# Reading a minibinder interface on a PadR regulator

The target is a PadR-family DNA-binding transcriptional regulator from the Terrabacteria group. Its binding site is mostly helical, with a few loop residues, and mixes charged and hydrophobic side chains.

Target sequence: MKNKPNKPQRSPLALAVLAQLAEEPMHPYRMQQLIKERGKDEVINVRQRTGIYQTIDRLLREGLISVQGTLSEGGRPDRTMYELTEAGSEASKEWLREMLATQSREFPDFPAAVSFLTLLEPGDVLRQFEKREAALQEAVQRMDAQLLRYKETVPRVFMLEAEYGRAVAGAELEWLRAVIDDFRSGELSWNEEWLREVAERLRGSQ

Starting minibinder, 66 residues: MKKKERLEAFKKEVREFIERIKEINRQERRAAGGGEDGASPEELEADNILLARIAFQMMLQWLAAN

Computed backbone of the complex, before any changes:
Amino acid sequence: MKNKPNKPQRSPLALAVLAQLAEEPMHPYRMQQLIKERGKDEVINVRQRTGIYQTIDRLLREGLISVQGTLSEGGRPDRTMYELTEAGSEASKEWLREMLATQSREFPDFPAAVSFLTLLEPGDVLRQFEKREAALQEAVQRMDAQLLRYKETVPRVFMLEAEYGRAVAGAELEWLRAVIDDFRSGELSWNEEWLREVAERLRGSQ
Amino acid sequence: MKKKERLEAFKKEVREFIERIKEINRQERRAAGGGEDGASPEELEADNILLARIAFQMMLQWLAAN
């Protein structure tokens, strides 16, 4: 048992492909369509067609999916039917266990943008945060209404993704409101002269 | 009955379940405001996405059990 087979690198897109093929064989453009219909395109980049085809090529090489047939003699990969293999089914379960049990490194846009706040003036940042707060409050209200609407008709296990989304949105809203308050009070502010003075103080605080 | 035939029968049950929920939602919107005027496009899209996710999870659960 010393020589383990190469394990393919897991990704949200690869897992989505395997999970969808567990349901039925399908073409790549159908896979992309279902990802969009199920709202996964906000966490999985499917606008680049080469991303899904690169994923399919990798899954084929690893034996996790196989070709069932093609609709075109012209070698149209978007019309090729793929199906899940037994190894692919087992891999999808193992990846799901790992994704549920461990944190992965994620690089969302908003925290990155926050790390560059001083590229803008404080008033400009405040205006953007107020726009974000209004949109987030509306989203949280919709999430709360949706969760309440289905509370008595849908088993809770099917609502866990929505519950998680609401919990995260709520936490961000509370943080954002506190920061907005600090901008409005003037406790959180900067300008070029202030930043230069801070930099000089830190260098000279010997 | 073959697994494929049982799967298609279950798919039909899932679709019927989803359509029943959509009808309940339409009836509730009519009662609350005399129509669909109280639902924004964003609310309708969010509900459709949720229902599509629920249908998919029901299918995956069936496949895991069968």

All structures and outcomes here are model predictions; none is an experimental result. Each step is compared with the template, the best design so far, and mutations are always in the binder.

## 1. R53W/Q57Y

In binder helix 2, R53 hydrogen-bonds to the target backbone at R38 and G39 and pairs with target E161, while Q57 rests on target F158. Can aromatics take their places?

Prediction: The variant is inferior by the score, and the model cannot place it reliably. Lost polar contacts or added bulk may be responsible.

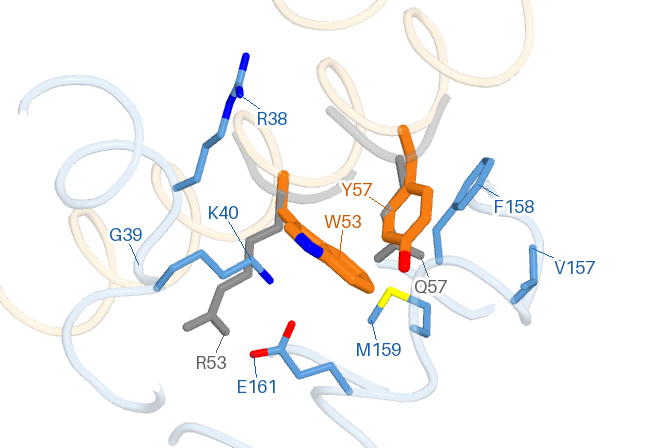
R53W/Q57Y near target R38, K40, F158 and E161, with old side chains gray, new ones orange and target residues blue. In every panel, a dashed line is a polar contact in that particular model; the text counts only contacts that most of the models share.

## 2. A64Q/A65S

Neither alanine keeps a steady contact with the target. Do polar side chains matter here?

Prediction: Predicted binding is unchanged. The new residues also stay out of the interface, which probably explains it.

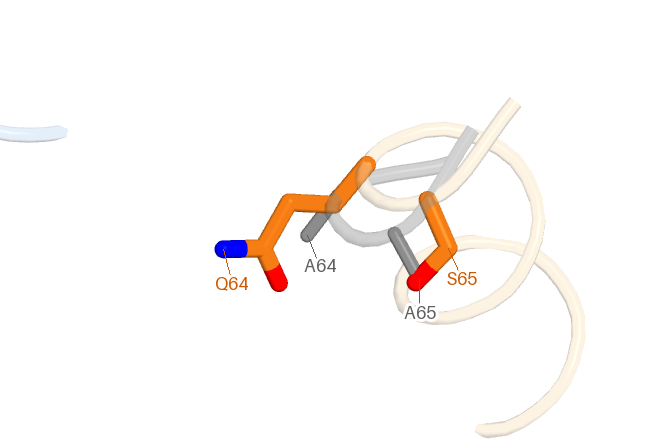
A64Q/A65S, with no target residue near enough to draw.

## 3. L7F

L7, in binder helix 1, grazes target E23. What does a larger phenylalanine do?

Prediction: The two designs are about level by the score. The ring packs against E23, but a charged partner may offer it little.

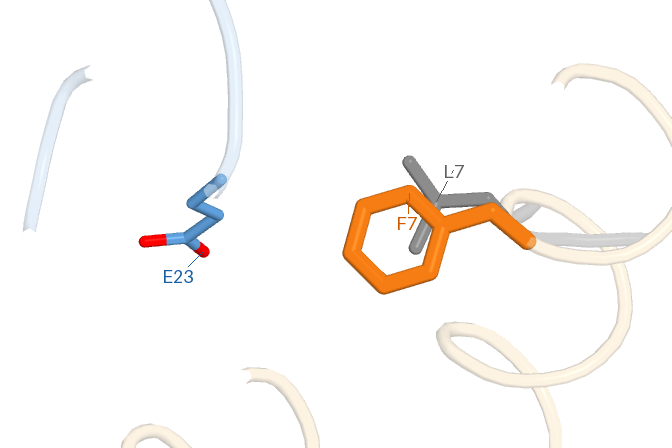
L7F beside target E23.

## 4. I49T/L50F

Binder I49 leans on target R38, and L50 sits among target Q146, Y150 and M159. What if one shrinks and the other grows?

Prediction: By the model, binding is about as likely as before. F50 keeps the leucine's partners, while T49 only brushes the target. Elsewhere, hydrogen bonds to target Q146 and R38 disappear and one to Y150 forms.

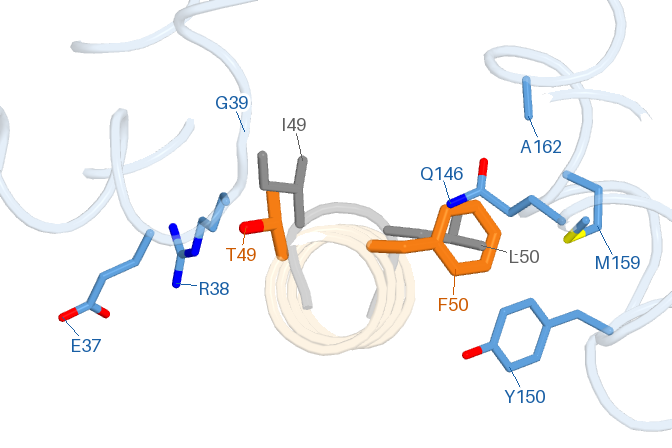
I49T/L50F with target R38, Q146, Y150 and M159.

## 5. L63K

Binder L63 touches target A22. How does a lysine fare there?

Prediction: Predicted binding holds steady. K63 lies against target E23 instead, suggesting a tolerant edge of the interface.

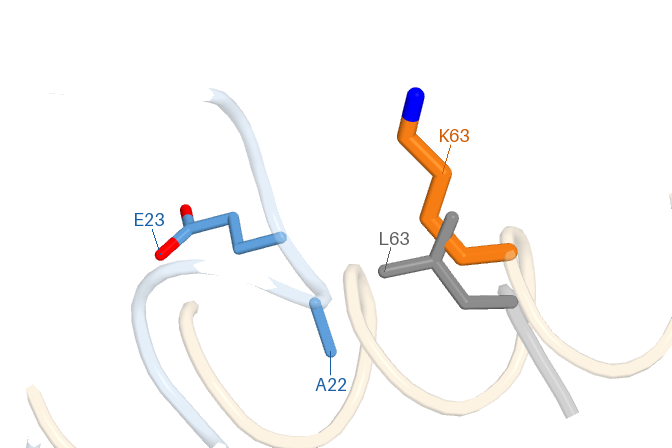
L63K near target A22 and E23.

## 6. E28Y

Binder E28 has no lasting partner on the target. Does tyrosine change the picture?

Prediction: The variant is predicted to bind about as tightly. Y28 reaches target R149 and binder I24 meets target T153, so extra contact is not always rewarded.

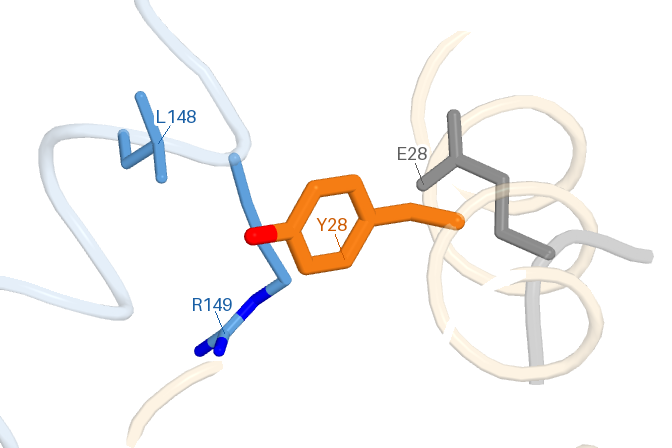
E28Y beside target L148 and R149.

## 7. I21R/D47I

Binder I21 packs against target Y150, while D47 hydrogen-bonds to target Q146 and forms a salt bridge with R149. What if the first gains a charge and the second loses one?

Prediction: Predicted binding is sharply reduced, and no dependable complex emerges. Both a hydrophobic contact and a polar anchor are probably disrupted, though their effects cannot be separated.

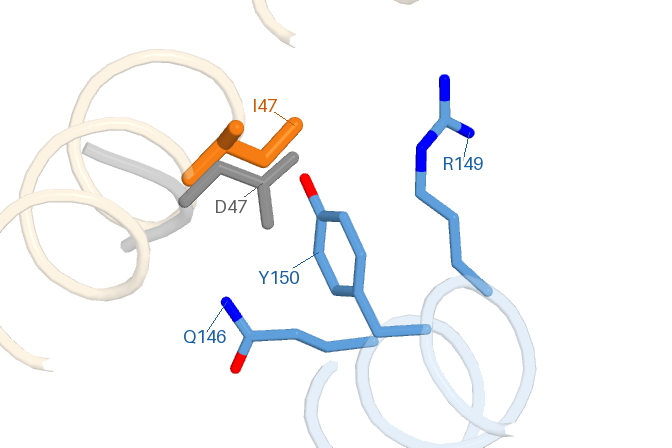
D47I with target Q146, R149 and Y150.

## 8. N25T

Binder N25 hydrogen-bonds to target Y150. What happens with threonine?

Prediction: This design is predicted to bind more tightly and becomes the template. T25 packs against target R149, binder E43 gains a salt bridge to that arginine, and binder D47 now hydrogen-bonds to Y150. The compact, branched side chain may let these neighbors settle more favorably.

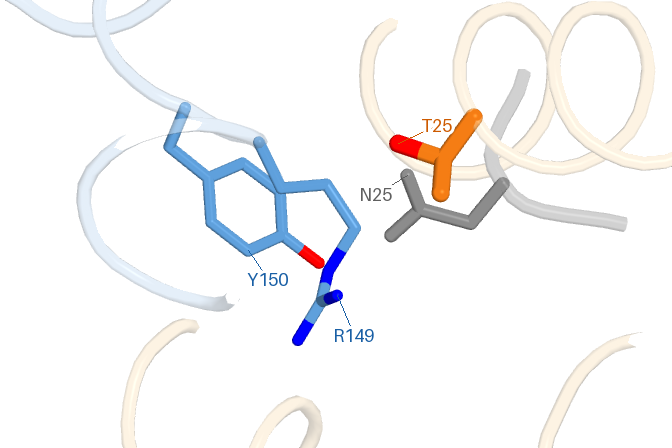
N25T beside target R149 and Y150.

## 9. F56L/M58F

Binder F56 lies across target A19, Q20 and R38, and M58 contacts target F158. Can the aromatic ring move from one position to the other?

Prediction: The variant is far less likely to bind, by the model, and its placement is uncertain. Leucine may leave a gap, or the new ring may crowd F158.

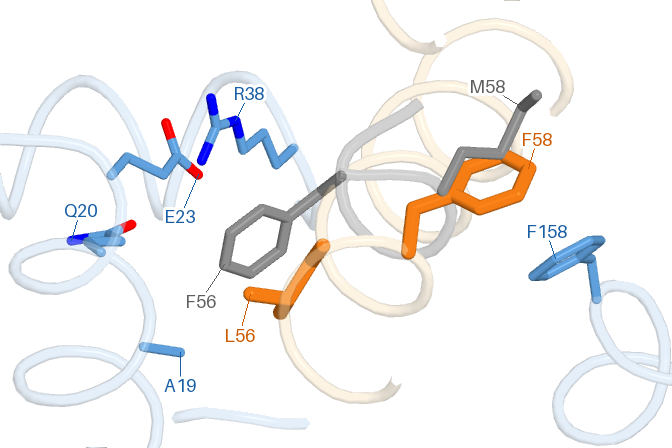
F56L/M58F with target A19, Q20, R38 and F158.

## 10. R53D

Binder R53 contacts target R38, including its backbone, and forms a salt bridge with target E161. What does reversing its charge do?

Prediction: Predicted binding is improved, and R53D joins the template. D53 still touches R38 and now pairs with target K40, despite the like charge of E161 nearby. A short polar residue without positive charge plausibly suits the neighborhood of R38 and K40 better than arginine does.

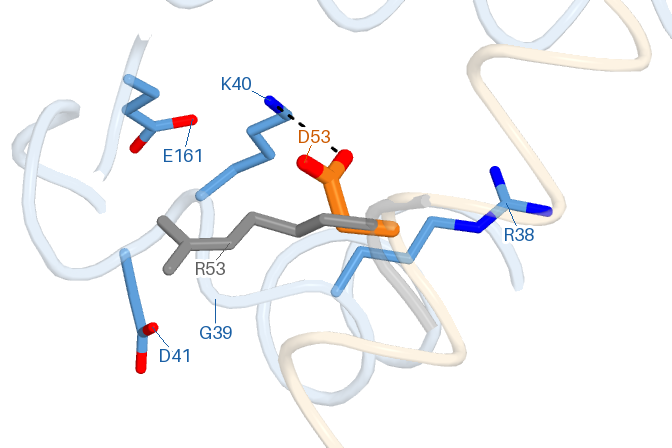
R53D among target R38, K40 and E161.

## 11. I21V/M59I

Binder I21 rests on target Y150, and M59 only skims target E23. Do two conservative swaps register?

Prediction: The pair is superior by the score, and both are carried forward. V21 touches target T153 as well as Y150, and I59 packs against E23. A snugger fit at either position could explain the gain.

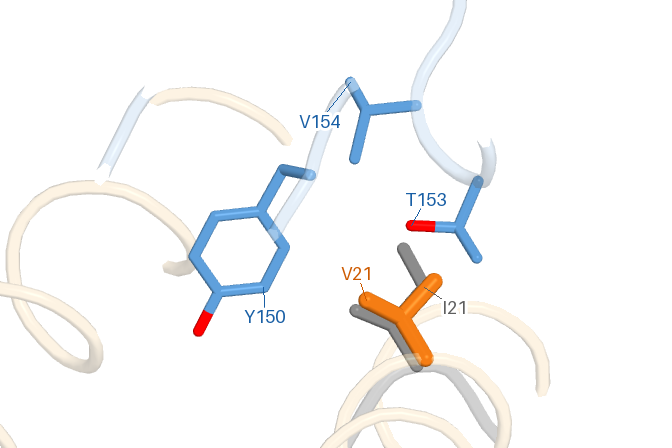
I21V with target Y150, T153 and V154.

## 12. I54V/Q61A

Binder I54 sits on target V154 and F158, while Q61 makes glancing contact with F158. What comes of trimming both?

Prediction: By the model, this design is more likely to bind, so it becomes the template. V54 keeps both partners and A61 has no steady one. The contacts do not explain the improvement.

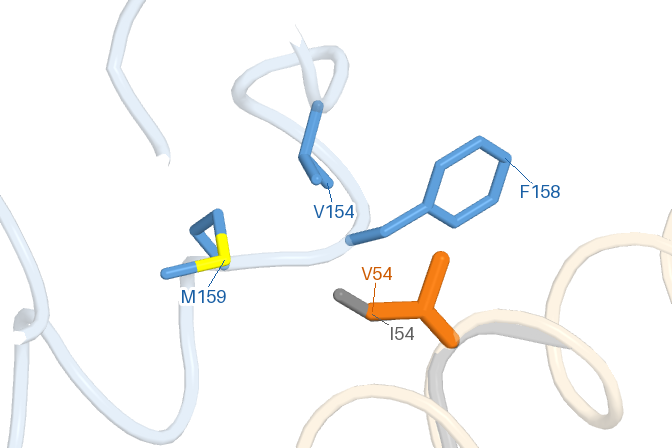
I54V against target V154, F158 and M159.

## 13. A64G

Binder A64 remains outside the interface. Does flexible glycine make a difference?

Prediction: There is no clear change in predicted binding. G64 finds no partner either, and its tendency to loosen a helix may matter little so near the chain's end.

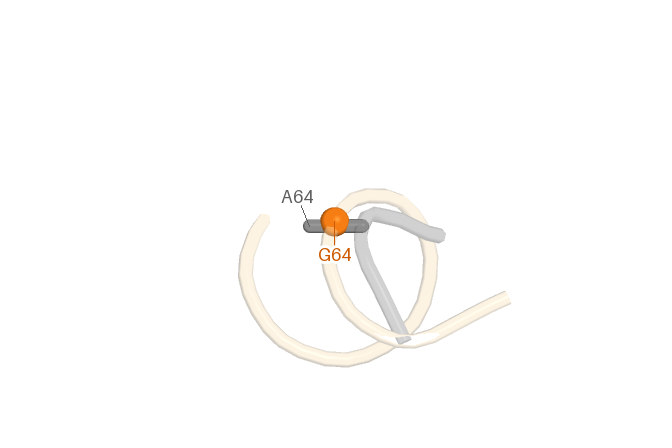
A64G, with no target residue within drawing range.

## 14. L51M

Binder L51 lies against target Y150. How does methionine compare?

Prediction: It is roughly equal by the score. M51 covers the same tyrosine, so either hydrophobic side chain seems to serve.

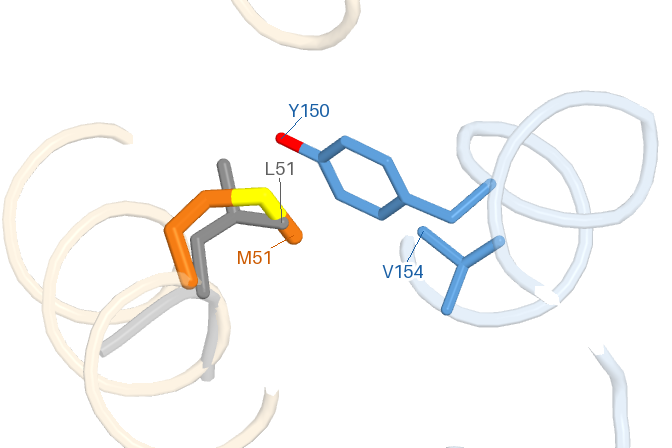
L51M near target Y150 and V154.

## 15. L50N/I59A

Binder L50 nestles among target Q146, Y150 and M159, and I59 meets target E23. What if the first turns polar and the second becomes small?

Prediction: The variant is predicted to bind much more weakly. N50 hydrogen-bonds to Q146 and keeps Y150 but loses M159. A59 hardly reaches E23, and binder K11 loses its salt bridge to target E24. The new hydrogen bond probably cannot repay the lost packing, though neither mutation is tested alone.

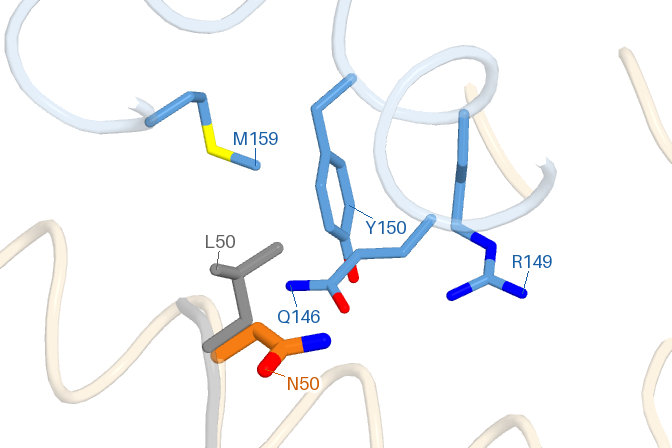
L50N with target Q146, Y150 and M159.

## 16. D53N

Binder D53 touches target R38 and pairs with K40, close to the target's acidic E161. Does it need its charge?

Prediction: Predicted binding is essentially unchanged. N53 gives up the salt bridge and hydrogen-bonds to E161. This suggests that the gain in step 10 owes more to replacing arginine with something short and polar than to negative charge.

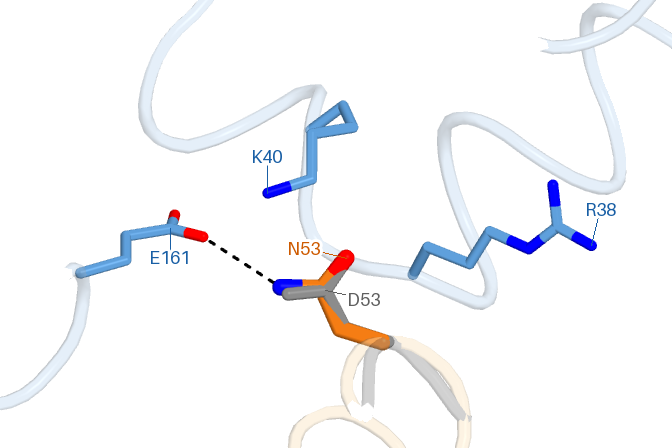
D53N among target R38, K40 and E161.

## 17. F56E/I59K

Binder F56 covers target A19, Q20 and R38, while I59 leans on target E23. Can charged residues do these jobs?

Prediction: The model finds binding about equally likely. E56 forms salt bridges with target R38 and K40, and K59 forms one with E23, although it also nears the positive R38. These pairings may offset the lost hydrophobic packing.

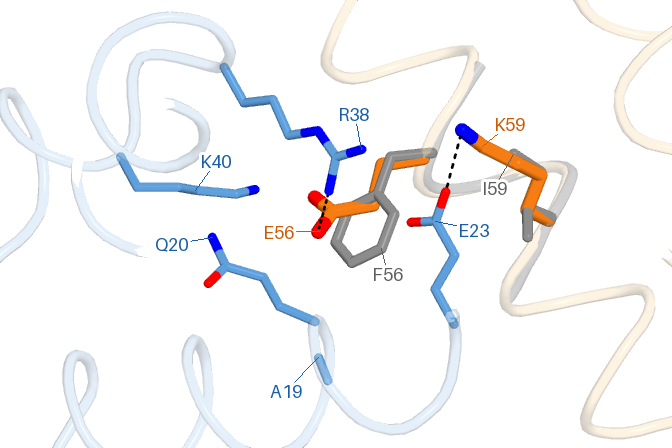
F56E/I59K with target A19, Q20, E23, R38 and K40.

## 18. D47N/Q57R

Binder D47 hydrogen-bonds to target Q146 and Y150 and pairs with R149. Binder Q57 touches target F158 and hydrogen-bonds to its backbone. What follows from making both positions more positive?

Prediction: Predicted binding is reduced. N47 trades the aspartate's polar network for a hydrogen bond to R149. R57 keeps the F158 contacts and pairs with target E161, but approaches the target's positive K40. Either the lost network or that repulsion could be the cause.

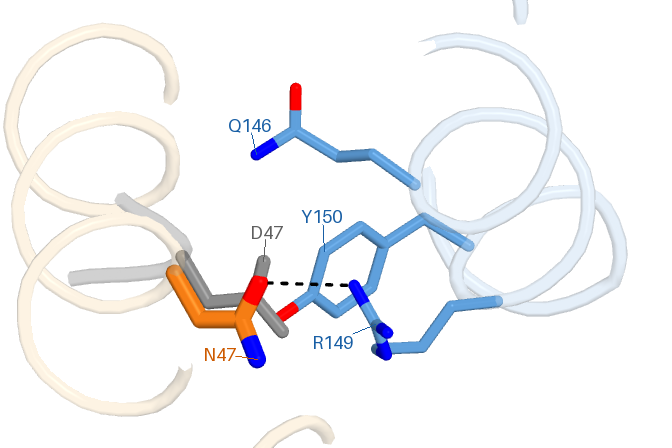
D47N beside target Q146, R149 and Y150.

## What this target wants from a binder

The best design comes from step 12 and carries I21V/N25T/R53D/I54V/M59I/Q61A. It is far superior to the start by the score, and its interface is predicted with confidence.

Final sequence: MKKKERLEAFKKEVREFIERVKEITRQERRAAGGGEDGASPEELEADNILLADVAFQMILAWLAAN

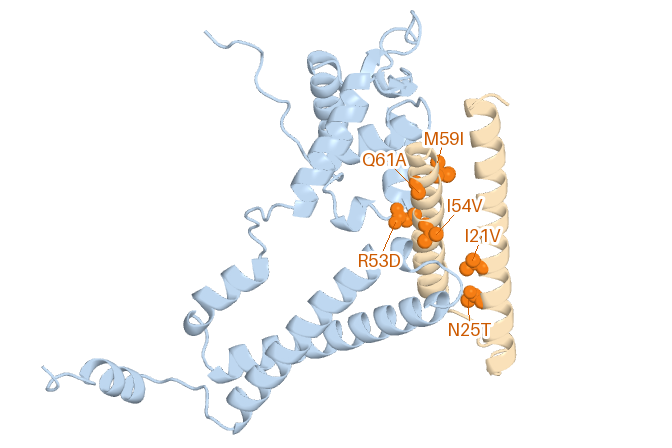
The final complex, with the target pale blue, the binder pale orange and side chains that differ from the start as orange spheres.

The predictions favor a hydrophobic center, with binder V21, L50 and L51 around target Y150, and binder V54 and M58 on target F158. Hydrophobic alternatives are tolerated at 50 and 51. Alongside, they favor threonine at 25, the acids E43 and D47 facing target R149, and Q57 bonding to the backbone of F158.

Near target R38 and K40, binder position 53 does best with a short polar side chain, aspartate or asparagine. Binder positions 56 and 59 can either pack, as phenylalanine and isoleucine, or form salt bridges, as glutamate and lysine. Positions 63 to 65 are forgiving.

Every predicted loss involves paired mutations, so the cautions apply to pairs. Avoid aromatics at both 53 and 57, moving the ring from 56 to 58, a polar 50 with a small 59, and removing the acid at 47 while adding arginine at 21 or 57.